# Shaping a nanobody against a polymerase beta nucleotidyltransferase domain

## The starting interface

The starting design is a nanobody (VHH) of 122 residues, modeled against a bacterial polymerase beta nucleotidyltransferase domain-containing protein. Both chains are numbered sequentially, without an antibody numbering scheme.

Target sequence: MTTEQQIVATFLPFAPEKIILFGSQAHGGNDEFSDIDLIIVYKTEKRFMDRLRDLYMAWNFSKAVDILAYTPDEFNMMIRENPFIQDAVANGKTLYARPH

Starting nanobody sequence: QVQLQESGGGLVQAGGSLRLSCAASGRTDGIYAMGWFRQAPGKEREFVAAVNLFIGTTYNADSVKGRFTISRDNAKNTVSLQMNSLKPEDTAVYYCAARAVDDDQPIVHIYWGQGTQVTVSS

Backbone model:
């Protein structure tokens, strides 16, 4: 399996609407904590911190990862209003999108 | 708002060791990753090592793998960088950094320390 296929398989149990791979430069700063940067969009009632904890607990690869975890409503607002997320989506790669 | 305080920098001969420490204070409850970056004169800042505080997993840049070890203090919001087998190429200002979530907002922030000088003489 490719790294991208492994990423999708890791997070499918969360029933995501979308998984986007993007570069670390799309974060809101000059940080490079990670080899892999992900936006994961899924329905949840959990707080942002608790979403991150759940998703990081599922991560089992040796590569460093940064995860942004949004509900569909939050993601829709971010792509309208947040330049960092706009850039990440525009220049990123959608690894998974739920069929309609 | 998070404040990061580095300590442990200094002058050391090649082959020697140093231990850097970084303590976080202020609103630390949202911190989920801490790490170290370095910047040598005339170069871009580069990643050195990090620890994910949710799961305890550590990550090292290839250039320091096997020589540097990042660890966290069980008392929480303190990380250390043990630097062994130091080379002149390791000479840089070392910055502590933290990634934090701000109170239920879906926003991640990065906080930086003031930096500590490490100088490795040949």
């Amino acid at each position: 399996m490719t790294t991208e296929q492994q990423i999708v398989a890791t997070f499918l149990p969360f029933a995501p609407e979308k998984i986007i791979l993007f570069g670390s430069q799309a974060h809101g700063g000059n940080d490079e904590f990670s080899d892999i940067d992900l936006i994961i969009v899924y329905k949840t009632e959990k707080r942002f911190m608790d979403r991150l904890r759940d998703l990081y607990m599922a991560w089992n690869f040796s590569k460093a990862v940064d995860i942004l975890a949004y509900t569909p409503d939050e993601f829709n607002m971010m792509i309208r209003e947040n330049p960092f997320i706009q850039d990440a989506v525009a220049n990123g790669k959608t690894l998974y999108a739920r069929p309609h | 708002q998070v404040q990061l305080q580095e300590s442990g920098g200094g002058l050391v001969q090649a082959g020697g060791s140093l231990r850097l420490s970084c303590a976080a204070s202020g609103r630390t409850d949202g911190i989920y990753a801490m790490g170290w970056f370095r910047q040598a004169p005339g170069k871009e800042r580069e990643f050195v090592a990090a620890v994910n505080l949710f799961i305890g997993t550590t990550y090292n840049a290839d250039s320091v793998k096997g020589r540097f070890t990042i660890s966290r203090d069980n008392a929480k919001n303190t990380v250390s960088l043990q630097m062994n087998s130091l080379k002149p190429e390791d000479t840089a200002v070392y910055y502590c950094a933290a990634r934090a979530v701000d109170d239920d907002q879906p926003i991640v922030h990065i906080y930086w320390g003031q930096g500590t000088q490490v100088t490795v003489s040949s």

All structures here are computed, so every effect on binding is a prediction and none is a measurement.

The nanobody surrounds Phe33, on a target loop, with framework residues Phe37 and Phe47, CDR2 residue Ala50, and CDR3 residues Ala97, Arg99 and Ile110. Its Arg99 also forms a salt bridge with Asp66 on a target strand. Binder Tyr32, Asn52, Phe54 and Ile55 meet a helical face around target Tyr56, while binder Val101, Pro106 and Val108 gather at target Phe48.

Each design is built from, and compared with, the best design so far, called the incumbent. Mutations always refer to the binder.

## CDR3 and the helical face

For this binder, p.Asp103Glu is predicted to be roughly binding-neutral. Neither side chain at this CDR3 position keeps a steady contact with the target. The mutation preserves the charge and adds a methylene group that apparently reaches nothing useful, so the starting design remains the incumbent.

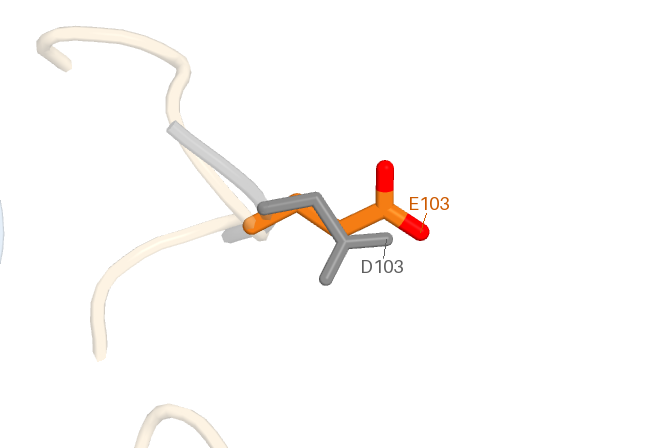
The p.Asp103Glu site has no target residue near enough to draw; close-ups show the old side chain in gray, the new in orange and target residues in blue. Dashes in these pictures mark polar contacts in a single prediction; the discussion ignores those that don't recur across predictions.

The p.Ala97Leu variant's predicted engagement with the target remains about steady. Leucine lies against target Phe33, as alanine does. Nearby in CDR3, Arg99 gains a hydrogen bond to the backbone of target Asp31 but loses its close packing with target Asp66. The extra bulk seems to exchange one contact for another, and Ala97 stays.

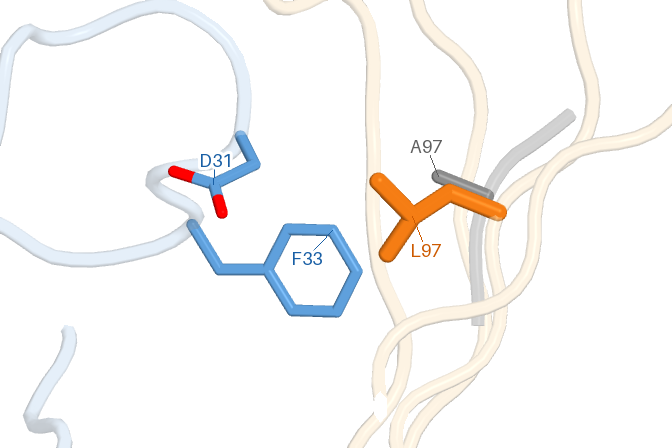
The p.Ala97Leu mutation is shown with target Asp31 and Phe33.

The binder is altered by p.Phe54Ala/p.Asp104Glu. Its modeled grip on the target is thereby loosened, and the pair is dropped. In the incumbent, Phe54 of CDR2 rests on target Met49, Leu52, Arg53 and Tyr56, whereas Asp104 of CDR3 has no lasting partner. The variant cannot be placed reliably on the target. Removing a ring from a largely hydrophobic helical surface is the likelier cause, although this design does not separate the two mutations.

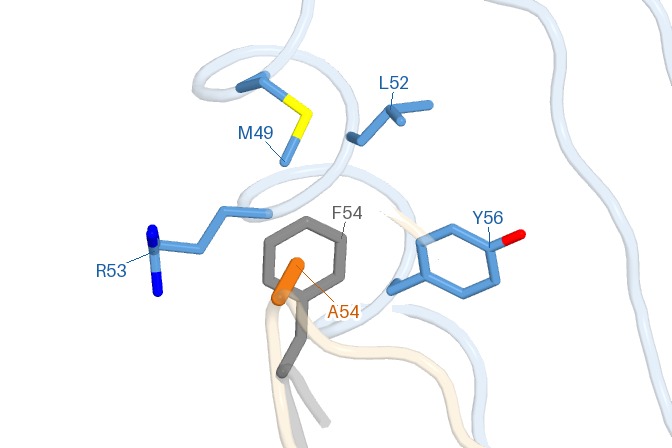
The p.Phe54Ala mutation is shown with target Met49, Leu52, Arg53 and Tyr56.

Swapping in p.Gly30Asp is expected to leave the nanobody about an equally good binder. This CDR1 position only grazes target Met49, with either residue. A position so peripheral apparently tolerates a charge without profiting from it, and Gly30 is retained.

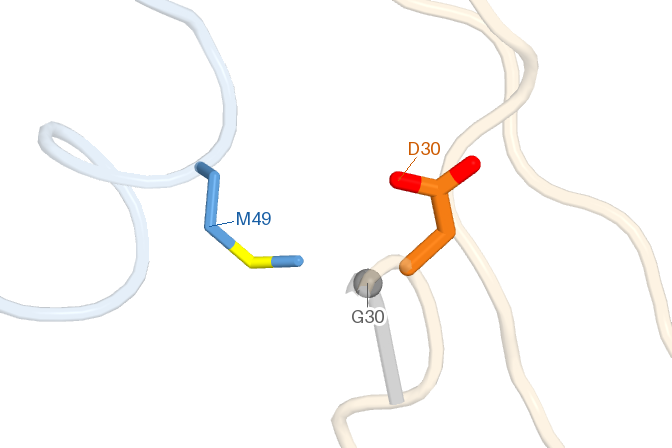
The p.Gly30Asp mutation is shown with target Met49.

Computed for p.Phe54Arg: much weaker binding to the target. No dependable binding arrangement emerges, and this time the mutation is alone. Arginine is large, but it brings a positive charge to the nonpolar surface of target Met49, Leu52 and Tyr56, close to the target's own Arg53. Taken with the alanine design, this suggests that the site needs a side chain both bulky and hydrophobic. Phe54 stays.

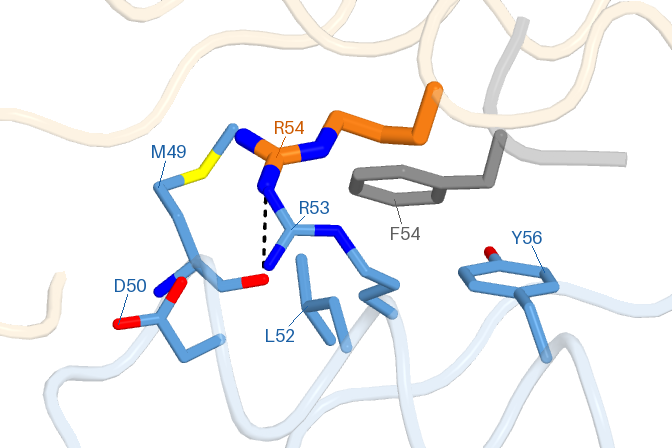
The p.Phe54Arg mutation is shown with target Met49, Asp50, Leu52, Arg53 and Tyr56.

## Around target Phe33 and Asp66

For this binder, p.Ala98Tyr makes little difference to predicted binding. Tyrosine at this CDR3 position merely brushes target Phe33, just as alanine does. Being near an aromatic target residue is of little use unless the added ring can settle against it. The incumbent is unchanged.

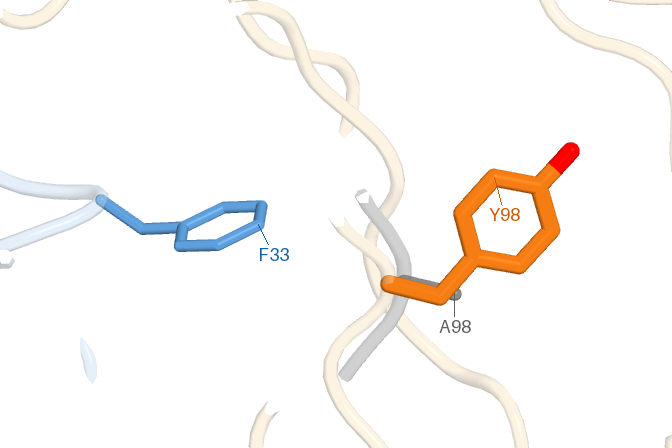
The p.Ala98Tyr mutation is shown with target Phe33.

The p.Ala98Gly/p.Arg99Thr variant's engagement with the target is predicted to fade sharply. Its position on the target becomes uncertain. Binder Ala98 offers only a glancing contact, but Arg99 lies against target Phe33 and pairs with target Asp66. Threonine has neither the reach nor the charge to do the same, and glycine may also make CDR3 more flexible. Either could contribute, and neither is kept.

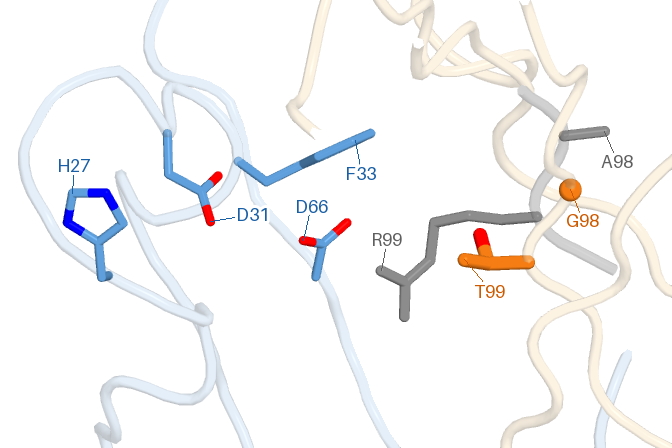
The p.Ala98Gly/p.Arg99Thr pair is shown with target His27, Asp31, Phe33 and Asp66.

The binder is altered by p.Tyr59Arg. Its computed grip on the target stays much as it was. Tyrosine at this CDR2 position lies against target Lys63 and Ala64. Arginine keeps the Ala64 contact, meets target Ser34, hydrogen bonds to the backbone of target Glu32 and forms a salt bridge with target Asp35. Meanwhile, binder Phe37 loses target Glu32, and binder Trp112 loses target Asp31. The gains and losses seem to cancel, so Tyr59 remains.

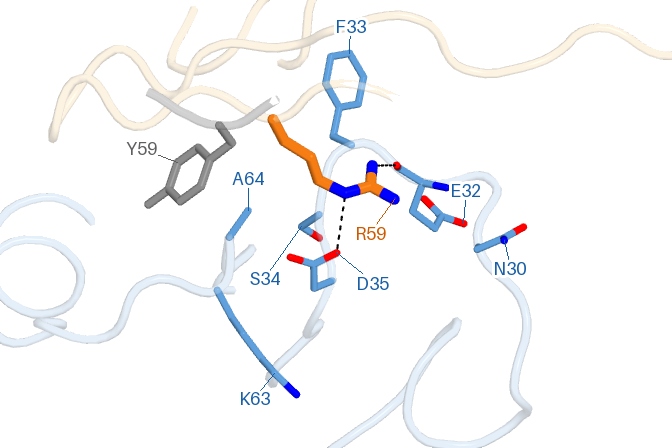
The p.Tyr59Arg mutation is shown with target residues including Glu32, Ser34, Asp35, Lys63 and Ala64.

Swapping in p.Ile110Leu should, by prediction, leave binding about as strong as before. Isoleucine at this CDR3 position touches target Asp31 and Phe33, while its isomer keeps only Phe33. The exact branching appears to matter little, and the incumbent stands.

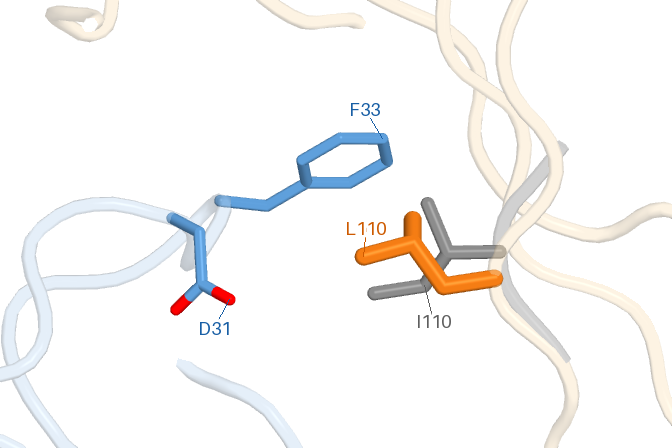
The p.Ile110Leu mutation is shown with target Asp31 and Phe33.

Computed for p.Tyr32Ile/p.Arg99Asn: far weaker binding to the target. The model offers no trustworthy complex. The pair removes both the CDR1 ring that lies on target Leu52 and Tyr56 and the CDR3 charge that pairs with target Asp66. With two parts of the interface disturbed at once, this design cannot apportion the loss, and it is set aside.

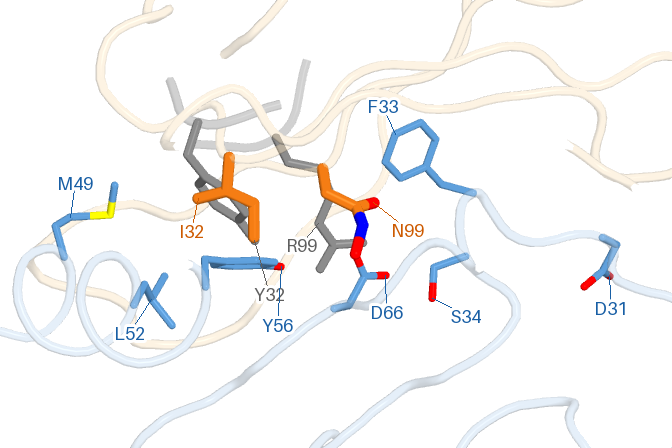
The p.Tyr32Ile/p.Arg99Asn pair is shown with target residues including Phe33, Leu52, Tyr56 and Asp66.

## CDR1, CDR2 and the target loops

For this binder, p.Gly35Tyr/p.Thr57Arg is predicted to help binding. In CDR1, glycine scarcely reaches target Phe33, whereas tyrosine sets a ring against it. In CDR2, threonine has no steady partner, whereas the longer arginine donates a hydrogen bond to the backbone of target Trp59.

The neighboring contacts shift as well. Binder Ala50 and Ala97 lose target Phe33, binder Trp112 moves from target Asp31 to Phe33, and binder Tyr59 gains target Ser62. Surrounding Phe33 with larger rings and securing a second loop are both plausible benefits, but neither mutation is tested alone. The pair is carried forward as the new incumbent.

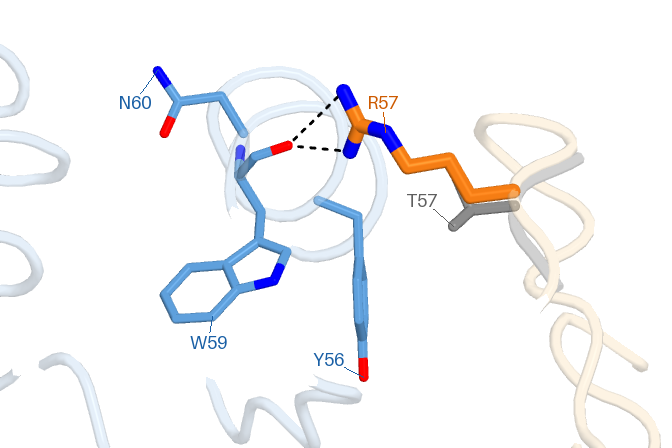
The p.Thr57Arg mutation is shown with target Tyr56, Trp59 and Asn60.

The p.Tyr32Lys/p.Tyr59Ser variant's modeled engagement with the target falls away steeply. No reliable placement is found. Lysine puts a charge where binder Tyr32 meets target Leu52 and Tyr56, and serine is probably too short to cover target Ser62, Lys63 and Ala64 as binder Tyr59 does. The individual costs are unknown, and both tyrosines stay.

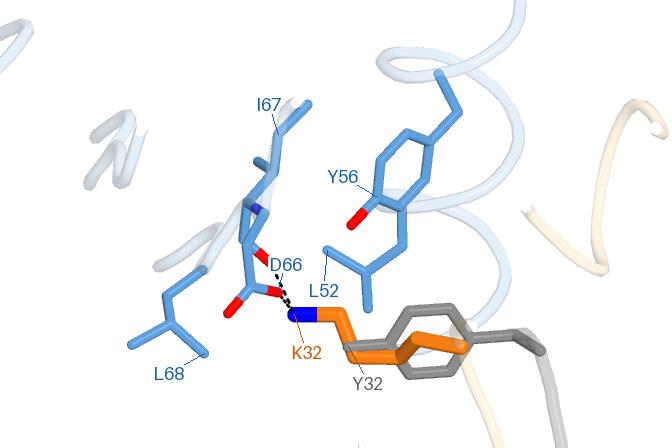
The p.Tyr32Lys mutation is shown with target Leu52, Tyr56, Asp66, Ile67 and Leu68.

The binder is altered by p.Ile110Gln. Its predicted grip on the target is left roughly unchanged. Glutamine gives up the steady contact with target Phe33, and binder Tyr35 loses that ring too. The contacts do not explain why this costs so little. As with leucine, position 110 appears tolerant, and the incumbent keeps isoleucine.

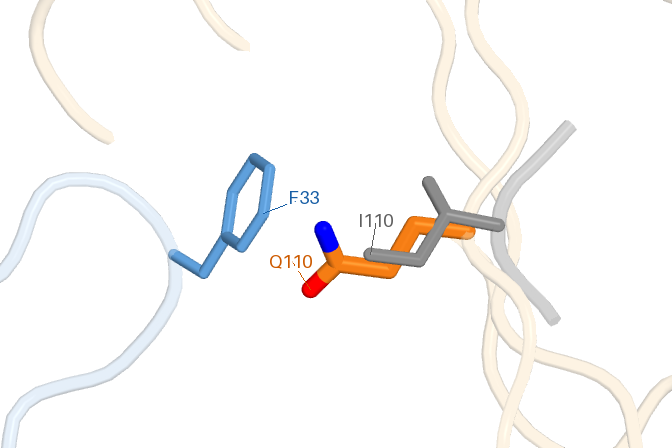
The p.Ile110Gln mutation is shown with target Phe33.

Swapping in p.Tyr59Ile is expected to leave the nanobody a weaker binder. Isoleucine holds on to target Ala64 but loses Ser62 and Lys63. Since arginine was tolerated here in the starting design, reach and a polar tip may matter more than aromaticity. A short, branched hydrocarbon offers neither, and Tyr59 is retained.

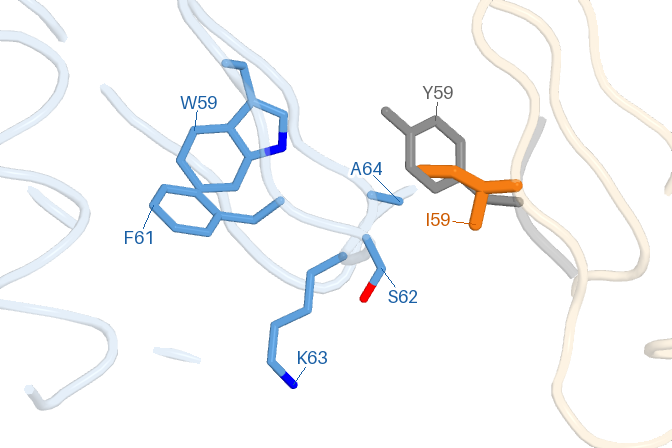
The p.Tyr59Ile mutation is shown with target Trp59, Phe61, Ser62, Lys63 and Ala64.

Computed for p.Asn52Arg: much weaker binding to the target. The compact asparagine in CDR2 sits against target Tyr56, and with arginine the complex can no longer be modeled with confidence. Although the target has acidic residues nearby, the longer side chain may simply lack room. Asn52 stays.

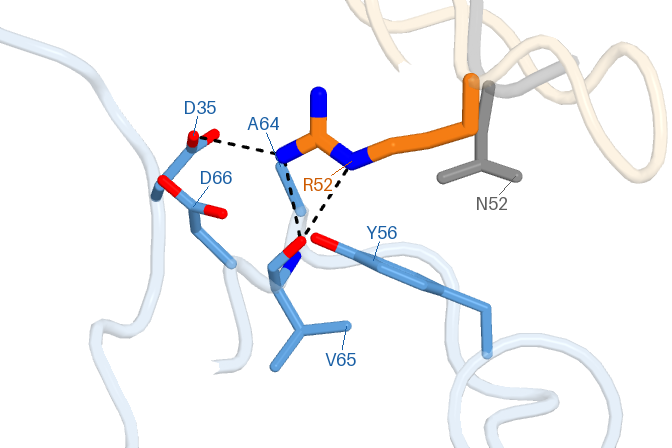
The p.Asn52Arg mutation is shown with target Asp35, Tyr56, Ala64, Val65 and Asp66.

## CDR3 beside the target strands

For this binder, p.Arg99Asn is predicted to hinder binding severely. The variant has no well-defined position on the target and is discarded. Previously paired with a mutation at position 32, this substitution now proves sufficient for a large loss, so the earlier design says little about Tyr32. Like threonine, asparagine is short and neutral, which points to the salt bridge with target Asp66 and the reach along target Phe33 as the missing features.

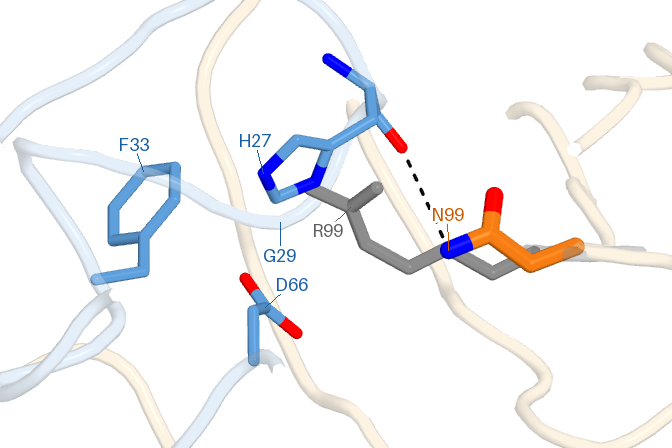
The p.Arg99Asn mutation is shown with target His27, Gly29, Phe33 and Asp66.

The p.Arg99Lys variant's computed engagement with the target intensifies. Lysine preserves both the contact with target Phe33 and the salt bridge with target Asp66, though it no longer presses against the aspartate as arginine does. The position thus seems to need a long, positively charged side chain. The contacts do not show why lysine is preferred, although its slimmer tip may fit more easily. Lys99 joins the incumbent.

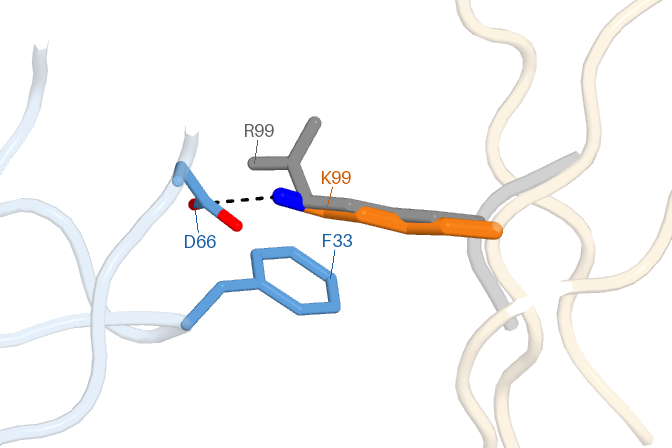
The p.Arg99Lys mutation is shown with target Phe33 and Asp66.

The binder is altered by p.Pro106Leu. Its modeled grip on the target is thereby tightened. In the incumbent, this CDR3 proline rests on target Phe48 and Tyr70. Leucine keeps both, extends to target Glu74, and makes a hydrogen bond from its backbone to Tyr70, as proline did in the starting design.

Elsewhere, binder Asp103 gains hydrogen bonds to the backbone of target Phe48 and Met49, at the start of a helix, where exposed amides suit a carboxylate. Binder Asp104 loses a salt bridge with target Arg47, binder Tyr32 loses target Leu52, and binder Tyr59 loses target Ser62. Removing proline's constraint may let CDR3 settle differently while leucine covers more surface. Leu106 is carried forward.

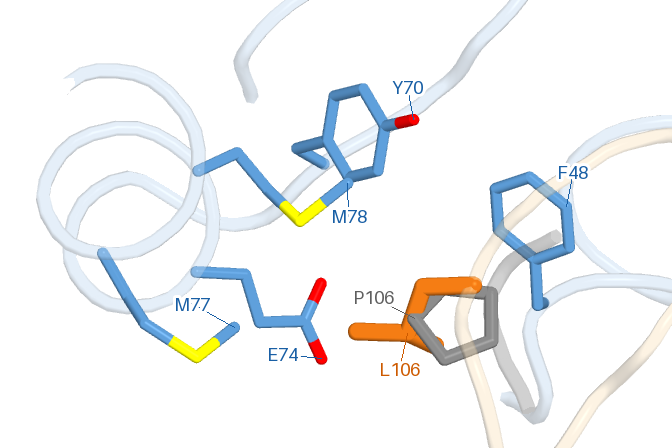
The p.Pro106Leu mutation is shown with target Phe48, Tyr70, Glu74, Met77 and Met78.

## What the target asks of a binder

The best design overall is p.Gly35Tyr/p.Thr57Arg/p.Arg99Lys/p.Pro106Leu. Its interface is modeled with confidence, and its predicted binding is far better than that of the starting design.

Final nanobody sequence: QVQLQESGGGLVQAGGSLRLSCAASGRTDGIYAMYWFRQAPGKEREFVAAVNLFIGRTYNADSVKGRFTISRDNAKNTVSLQMNSLKPEDTAVYYCAAKAVDDDQLIVHIYWGQGTQVTVSS

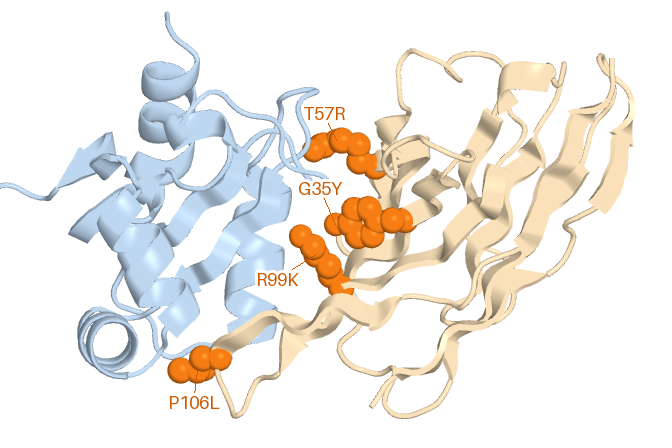
The final complex is shown with the target in pale blue, the binder in pale orange and the side chains that differ from the start as orange spheres.

The predictions favor a long, positive side chain at binder position 99, preferably lysine, spanning target Phe33 and Asp66. They also favor a large hydrophobic residue at position 54, where phenylalanine covers the helix around target Leu52 and Tyr56. Leucine suits position 106 beside target Phe48 and Tyr70, with binder Asp103 meeting target Arg47 and the adjoining backbone.

Binder Tyr35 and Arg57 are favored as a pair, the first joining the aromatic residues around target Phe33 and the second reaching the backbone of target Trp59. Position 59 appears to need length and a polar tip. Binder Tyr32 is reasonable to keep, although it is never changed alone.

The predictions argue against short, neutral residues at position 99, arginine at 52 or 54, and isoleucine at 59. The single substitutions tried at 30, 97, 98, 103 and 110 bring no clear gain. Added bulk or charge is favored only where it finds a partner on the target without giving up as much elsewhere.